# Mutations at the interface of a minibinder and a Nudix hydrolase domain

The binder covers a surface made largely of loops and short stretches of strand on a Nudix hydrolase domain-containing protein from the Parcubacteria group. Acidic and basic side chains share this surface with aromatic rings and prolines. The starting design is a 65-residue helical minibinder with an N-terminal loop. All structures and outcomes described here are computed predictions, and none has been tested by experiment.

Target sequence: MIKGYDFIGIAAIPFLHDGKGKYLVGLRTDKCRDEHFTWEPLGGGGVKFGEKIEDAIKREVKEETGSEPFNLEYLGMREPIREHDGKKTHWIAFDYRAEVNPDEVKIMEPDKCAEIRWCTIEEIPTPRHSQFDLFLESYKNKL

Starting binder sequence: SEEEGEAEETPENFEQIDALVEYLLGRPPSENVRKMVRRLAKKSPAFKEKFKPLLKQIAEMEAAQ

Structure prediction before any mutation:
């Protein structure tokens, strides 16, 4: 059984920031499943059975950046129902802002993330992952 | 991230490359970007052509060291 395909998947999506108005974005590579060469936030992923959402954020951020997030702030929920190669996916995403120490951040998964940048909202480069554009639109007044 | 495997090149991927190259020109590329771009250029003449301006910039920056 595949999460998000055979049953509803739960995702936790943090947007990492430095506490000083800059946010962390990463560049997806050709080794990602889709949407190659687009910018996205780091630290998102599926919540495991028996795992609390904020613990999933801490785990994923550590795995992707090596950093420990703090000051987690819940922003809202999105419910993307999408289609990939003729198959539906259904996710419920719990979205957060989360602070990290920039000095702790590094690319831990270089096969899937080629570059990171610290940006104000206005500086975020294009092209962006489609779900990142939706995230930014949904939370523009909270970021 | 719920990501799997490497996907084959498509026309949409080529459009994304133009925007990426435009953003990266004039900025120091990371080691990871340099490795990715060179690997793709070696793998495919189409990628080599798309990344050509960035490959030129990378070579110039390395020669200046």
């Amino acid at each position: 059984m595949i999460k998000g395909y055979d049953f509803i998947g739960i995702a936790a999506i943090p947007f990492l920031h430095d506490g000083k108005g800059k946010y962390l974005v990463g560049l997806r590579t050709d080794k990602c499943r889709d949407e190659h060469f687009t910018w996205e936030p780091l630290g998102g992923g599926g919540v495991k059975f028996g795992e609390k959402i904020e613990d999933a954020i801490k785990r994923e951020v550590k795995e992707e950046t090596g950093s420990e997030p703090f000051n987690l702030e819940y922003l809202g929920m999105r419910e993307p129902i999408r289609e990939h190669d003729g198959k539906k996916t259904h996710w419920i995403a719990f979205d957060y802002r989360a602070e990290v120490n920039p000095d702790e951040v590094k690319i831990m998964e270089p096969d899937k993330c080629a570059e990171i940048r610290w940006c104000t909202i206005e500086e975020i480069p294009t092209p962006r992952h489609s779900q990142f554009d939706l995230f930014l639109e949904s939370y523009k007044n909270k970021l | 991230s719920e990501e799997e495997g490497e996907a084959e090149e498509t026309p949409e991927n080529f459009e994304q490359i133009d925007a990426l190259v435009e953003y990266l020109l004039g900025r120091p590329p990371s080691e990871n970007v340099r490795k990715m771009v060179r690997r793709l250029a070696k793998k495919s003449p189409a990628f080599k052509e798309k990344f050509k301006p960035l490959l030129k910039q990378i070579a110039e920056m390395e020669a200046a060291q």

Each step mutates the template, meaning the best binder so far, and is compared with it.

## 1. Q16R and A19F

Together, Q16R and A19F rank far lower than the starting design. In the binder's first helix, Gln16 rests against target Thr38 and Pro127, and Ala19 also meets Pro127. Both replacements are larger, so crowding near that proline is possible. However, the variant cannot be placed reliably on the target, and the two effects cannot be separated.

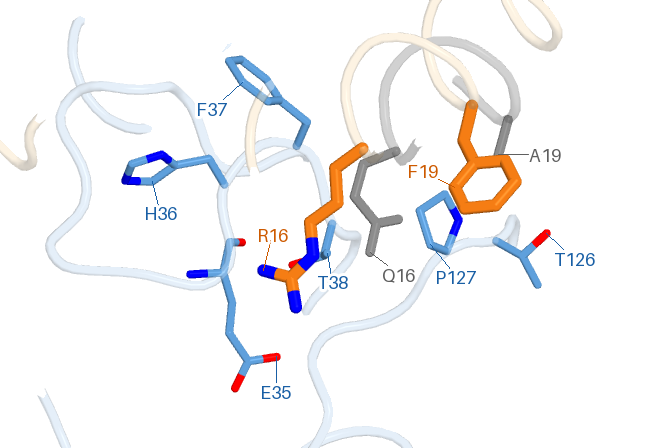
Q16R and A19F, with old side chains in gray and new ones in orange, beside target Glu35, Phe37, Thr38 and Pro127 in blue. Here and below, any dashes link polar atoms that lie close in one sampled model; a bond that most other predictions lack is treated as absent in the text.

## 2. N13S

N13S gives a predicted loss. Binder Asn13, in the first helix, lies against target His36 and hydrogen-bonds to it, whereas serine only grazes target His36 and Phe37. Serine is still polar, but is probably too short to span the gap.

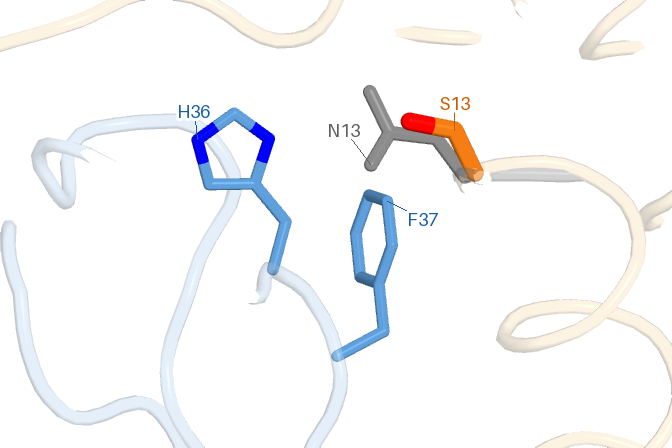
N13S beside target His36 and Phe37.

## 3. F51Y

With F51Y, the design ranks far lower. Binder Phe51, in the third helix, makes only marginal contact with target Phe37, and the variant has no dependable bound model. That contact does not explain so large an effect, though the added hydroxyl might disturb the binder's own packing.

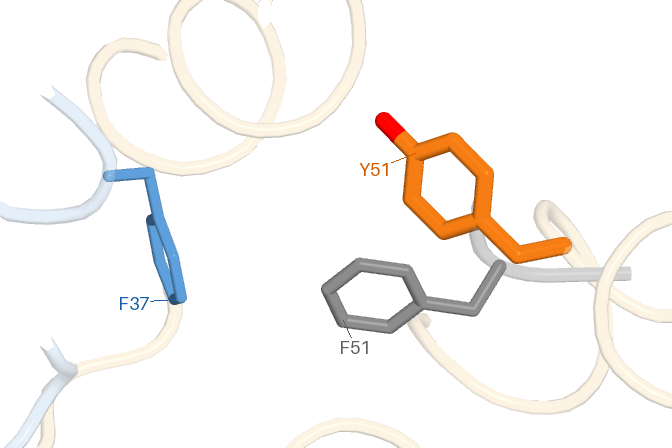
F51Y near target Phe37, with the variant superimposed on the template's pose.

## 4. L24Y

L24Y produces a large predicted gain and becomes the template. Binder Leu24, in the first helix, scarcely reaches target Arg117. Tyrosine instead lies against target Glu115 and hydrogen-bonds to it. The likely advantage is a longer side chain that stays largely hydrophobic while offering a hydroxyl to the carboxylate.

The N-terminal loop also gains contacts that may contribute. Binder Ser1 hydrogen-bonds to target Glu60 and Glu109, and binder Glu2 forms a salt bridge with target Arg28.

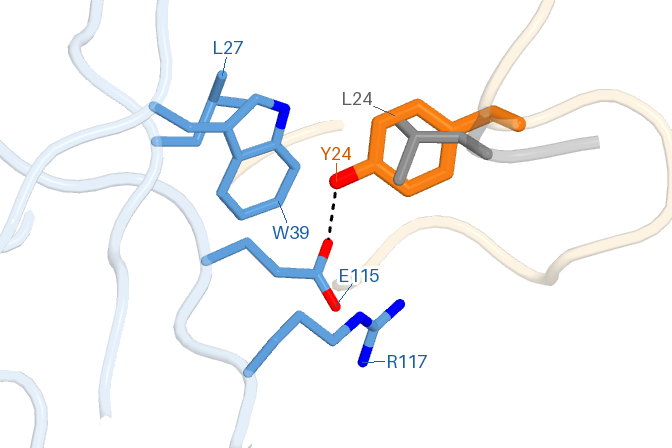
L24Y among target Leu27, Trp39, Glu115 and Arg117.

## 5. G5P and A7Y

The pair G5P and A7Y ranks far below the new template. In the binder's N-terminal loop, Gly5 and Ala7 form backbone-to-backbone hydrogen bonds with target Lys31 and Asp30, respectively, and the alanine nestles against target Asp30, His36 and Phe37. After mutation, Pro5 merely brushes target Arg33, Tyr7 has no stable partner, and binder Glu2 loses its salt bridge. Proline restricts the backbone and lacks an amide hydrogen, while tyrosine needs much more room than alanine, so either could dislodge the loop.

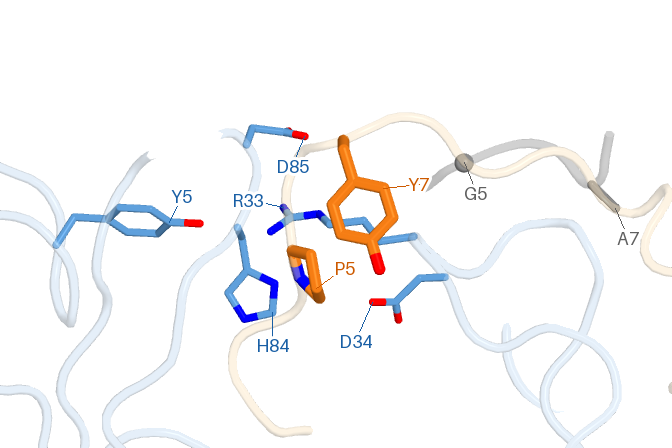
G5P and A7Y with target Tyr5, Arg33, Asp34, His84 and Asp85, the template binder being overlaid on the new pose.

## 6. Q16E

A large predicted loss follows from Q16E. Binder Gln16 contacts target Phe37, Thr38 and Pro127 in the template, but no reliable placement emerges for the variant. Glutamate is almost the same size as glutamine, which points to its negative charge or the missing amide donor. Repulsion from nearby target Glu35 is one possibility.

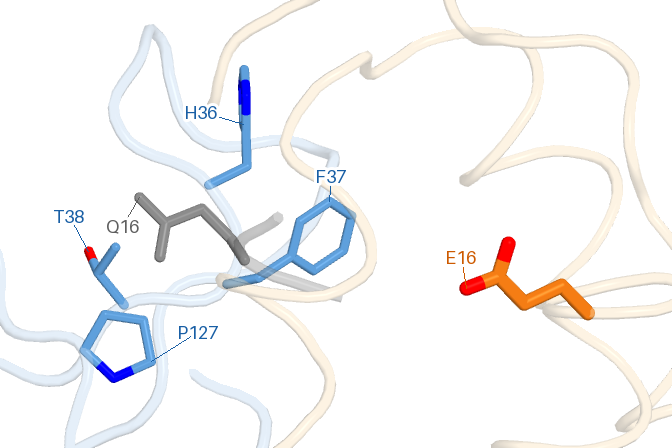
Q16E superimposed on the template's pose, beside target His36, Phe37, Thr38 and Pro127.

## 7. E2R and N32S

Combining E2R with N32S ranks far lower. Reversing the charge at binder position 2 replaces the salt bridge to target Arg28 with two neighboring positive charges, although the new arginine finds salt bridges to target Glu40, Glu64 and Glu109. In the binder's second helix, Ser32 touches target Ala114 as Asn32 did. The charge reversal is the more visible disturbance, but it is not tested alone. New salt bridges evidently do not guarantee a predicted gain.

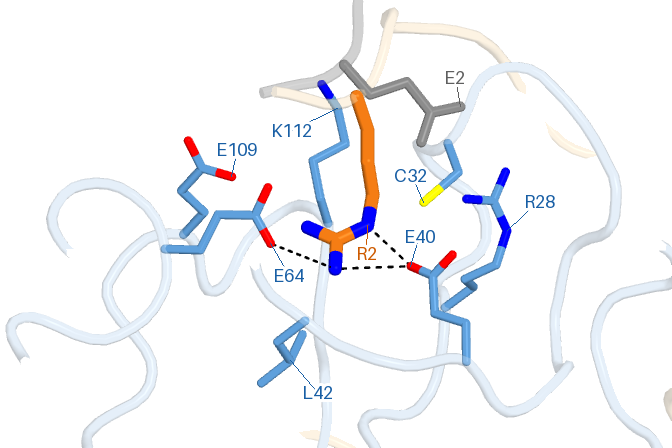
E2R among target Arg28, Glu40, Glu64, Glu109 and Lys112.

## 8. E3I and I17V

E3I and I17V bring a large predicted loss. Binder Glu3 pairs its backbone with that of target Arg33, whereas Ile3 makes no lasting contact. The hydrogen bonds of binder Ser1 and the salt bridge of Glu2 also disappear. In the first helix, Val17 still meets target Phe37, as isoleucine did. This suggests that the binder's N-terminus comes loose, though the smaller valine may also cost some packing.

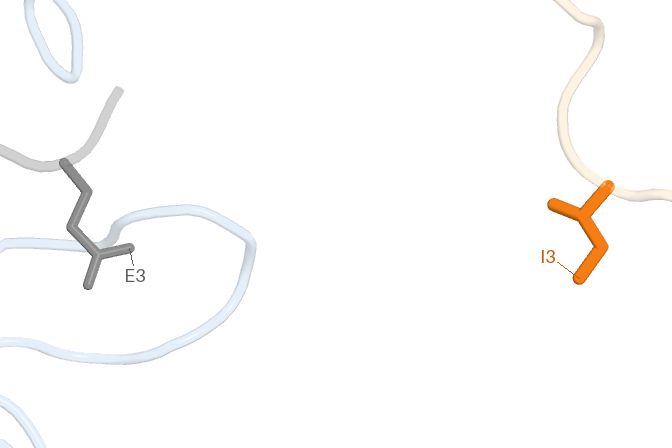
E3I with the template binder overlaid on the new pose and no target residue near enough to show.

## 9. E4F and Q16R

The variant carrying E4F and Q16R ranks higher, and both mutations enter the template. In the binder's loop, Glu4 touches only target Lys112, while Phe4 also reaches Lys31 and Asp111, plausibly by lying along the hydrocarbon parts of these charged residues. Binder Arg16 keeps the glutamine's contacts and adds target Glu35, where a positive charge may be welcome, although no salt bridge is modelled.

Neither mutation can take the credit alone. Since Arg16 is tolerated here, A19F becomes the likelier cause of the loss in step 1, although the templates differ.

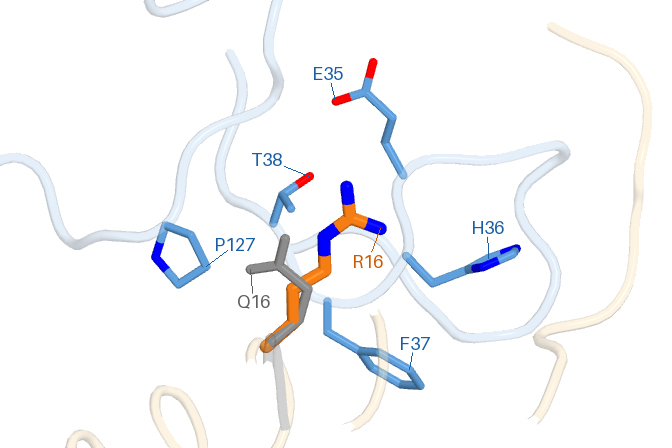
Q16R beside target Glu35, His36, Phe37, Thr38 and Pro127.

## 10. G5E and A7E

Introducing G5E and A7E lowers the ranking. Neither glutamate holds a steady contact, so the backbone bonds to target Lys31 and Asp30 are lost, along with the alanine's packing. Binder Phe4 also leaves target Asp111 and Lys112. A longer, acidic side chain probably fits poorly at position 7, next to target Asp30, though the change at position 5 may contribute.

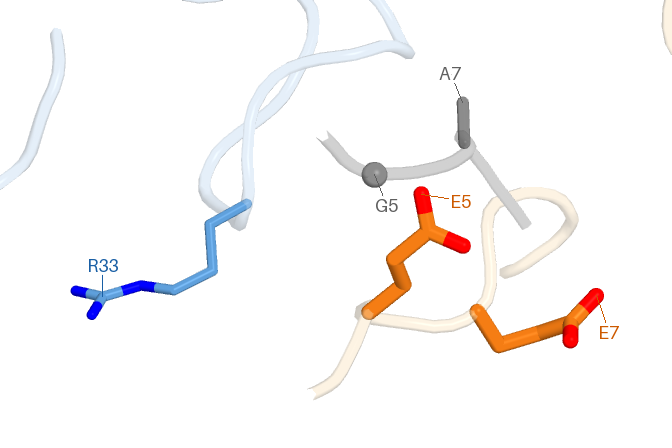
G5E and A7E with target Arg33, the template binder being overlaid on the new pose.

## 11. S1G and A7E

S1G paired with A7E is a predicted loss. Binder Gly1 lacks the serine's hydrogen bond to target Glu60, Glu7 again keeps none of the alanine's contacts, and Phe4 loses its packing. The recurrence of A7E strengthens the suspicion that glutamate unseats this loop, without isolating its effect.

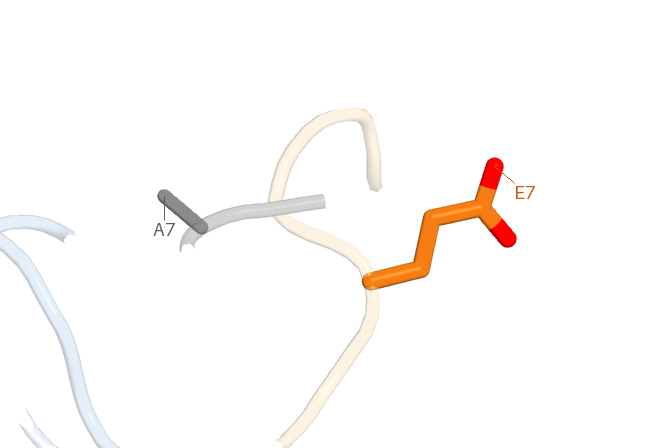
A7E with the template binder superimposed on the new pose and no target residue within drawing range.

## 12. M36N

M36N ranks far lower than the template. From the binder's second helix, Met36 stretches across target Thr29, Asp30 and Phe37, while asparagine touches only Ala114. Binder Asn32 gains hydrogen bonds to the backbone of target Cys113 and Ala114, but binder Ser30 loses its bond to Ala114. This single mutation suggests that the patch around target Phe37 needs a long, nonpolar side chain, whose loss nearby hydrogen bonds do not offset.

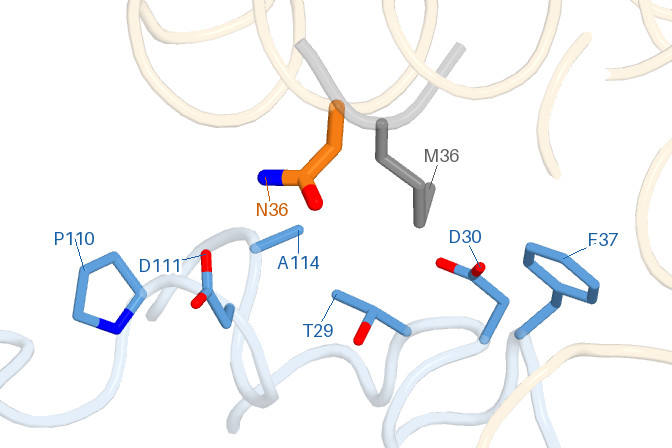
M36N among target Thr29, Asp30, Phe37 and Ala114.

## 13. E2V and N32Y

E2V and N32Y together cause a large predicted loss. Binder Val2 gives up the glutamate's salt bridge to target Arg28 and its hydrogen bonds to Arg33 and Lys112, and binder Phe4 loses its contacts too. Tyr32 extends the second helix's packing from target Ala114 to Ile107 and Pro110. Either that wider contact fails to make up for the released N-terminus, or the bulky ring itself helps displace the loop.

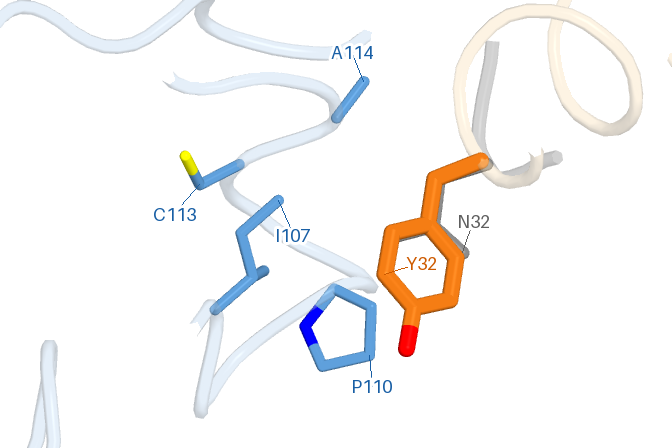
N32Y beside target Ile107, Pro110, Cys113 and Ala114.

## 14. A7L and L20F

The ranking falls sharply with A7L and L20F. Binder Leu7 retains none of the alanine's contacts. In the first helix, Leu20 sits against target Leu27 and Phe37, but Phe20 keeps only Phe37. The binder shifts on the target, separating its Arg16 from target Pro127 and its Val33 from target Glu115. Both mutations add hydrophobic bulk, and one or both sites probably lack room for it.

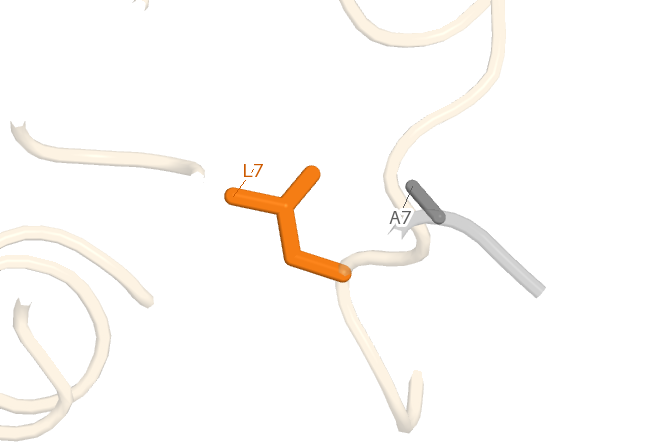
A7L with the template binder overlaid on the new pose and no target residue close enough to appear.

## 15. G5Y

G5Y leaves the ranking essentially unchanged, and the template keeps glycine. Tyrosine trades the backbone bond to target Lys31 for packing against target Cys32 and Arg33, while binder Phe4 loses its contacts. The new packing may roughly balance these losses. Position 5 can therefore accept at least one large side chain.

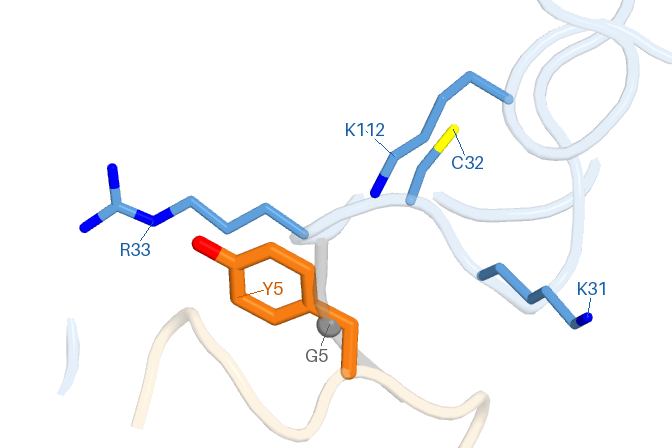
G5Y among target Lys31, Cys32, Arg33 and Lys112.

## 16. L25K and V33T

L25K with V33T yields a predicted gain, and both are carried forward. In the binder's second helix, Val33 rests against target Ala114 and Glu115. Threonine has a similar branched shape but carries a hydroxyl, and it hydrogen-bonds to Glu115 and the backbone of Ala114. Elsewhere, binder Leu20 gains contact with target Trp39, binder Met36 with target Ala114, and the backbone of binder Pro28 with target Arg117.

Binder loop position 25 has no persistent target contact before or after, though lysine may suit solvent exposure better than leucine. The contacts point toward Thr33, but the two mutations are not tested separately.

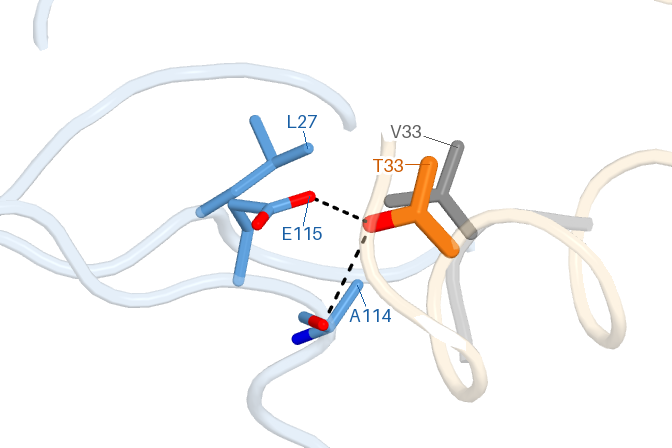
V33T beside target Leu27, Ala114 and Glu115.

## The final design and what the target favors

The best design comes from step 16 and carries E4F, Q16R, L24Y, L25K and V33T. It ranks far higher than the start, and its interface is predicted with confidence.

Final binder sequence: SEEFGEAEETPENFERIDALVEYYKGRPPSENTRKMVRRLAKKSPAFKEKFKPLLKQIAEMEAAQ

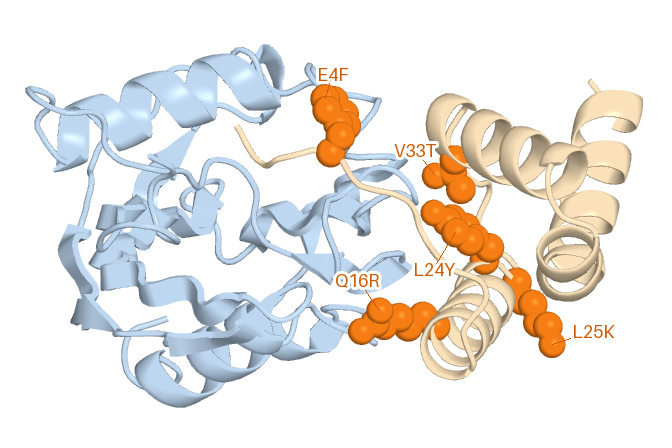
The final complex, with the target in pale blue, the binder in pale orange and the side chains that differ from the start as orange spheres.

The predictions favor hydrophobic cover over target Phe37, supplied by binder Ile17, Leu20, Met36 and Leu40, with the clearest evidence for a long, nonpolar residue at position 36. Alongside, binder Tyr23 covers target Trp39 and Pro125, while Ala19 and Arg16 meet target Pro127. Around target Glu115, the favored side chains carry hydroxyls: binder Tyr24, Ser30 and Thr33, of which only the tyrosine's benefit is shown in isolation.

The predictions also favor an N-terminal loop that pairs its backbone with target Asp30 to Arg33, with an acidic residue at binder position 2 facing target Arg28 and a small one at position 7. Both preferences are inferred from paired mutations. Position 4 accommodates phenylalanine, and position 5 glycine or tyrosine.

In the binder, single mutations argue against glutamate at 16, serine at 13, asparagine at 36 and tyrosine at 51. With less certainty, the predictions also favor avoiding isoleucine at 3, proline at 5 and extra bulk at 7, 19 or 20.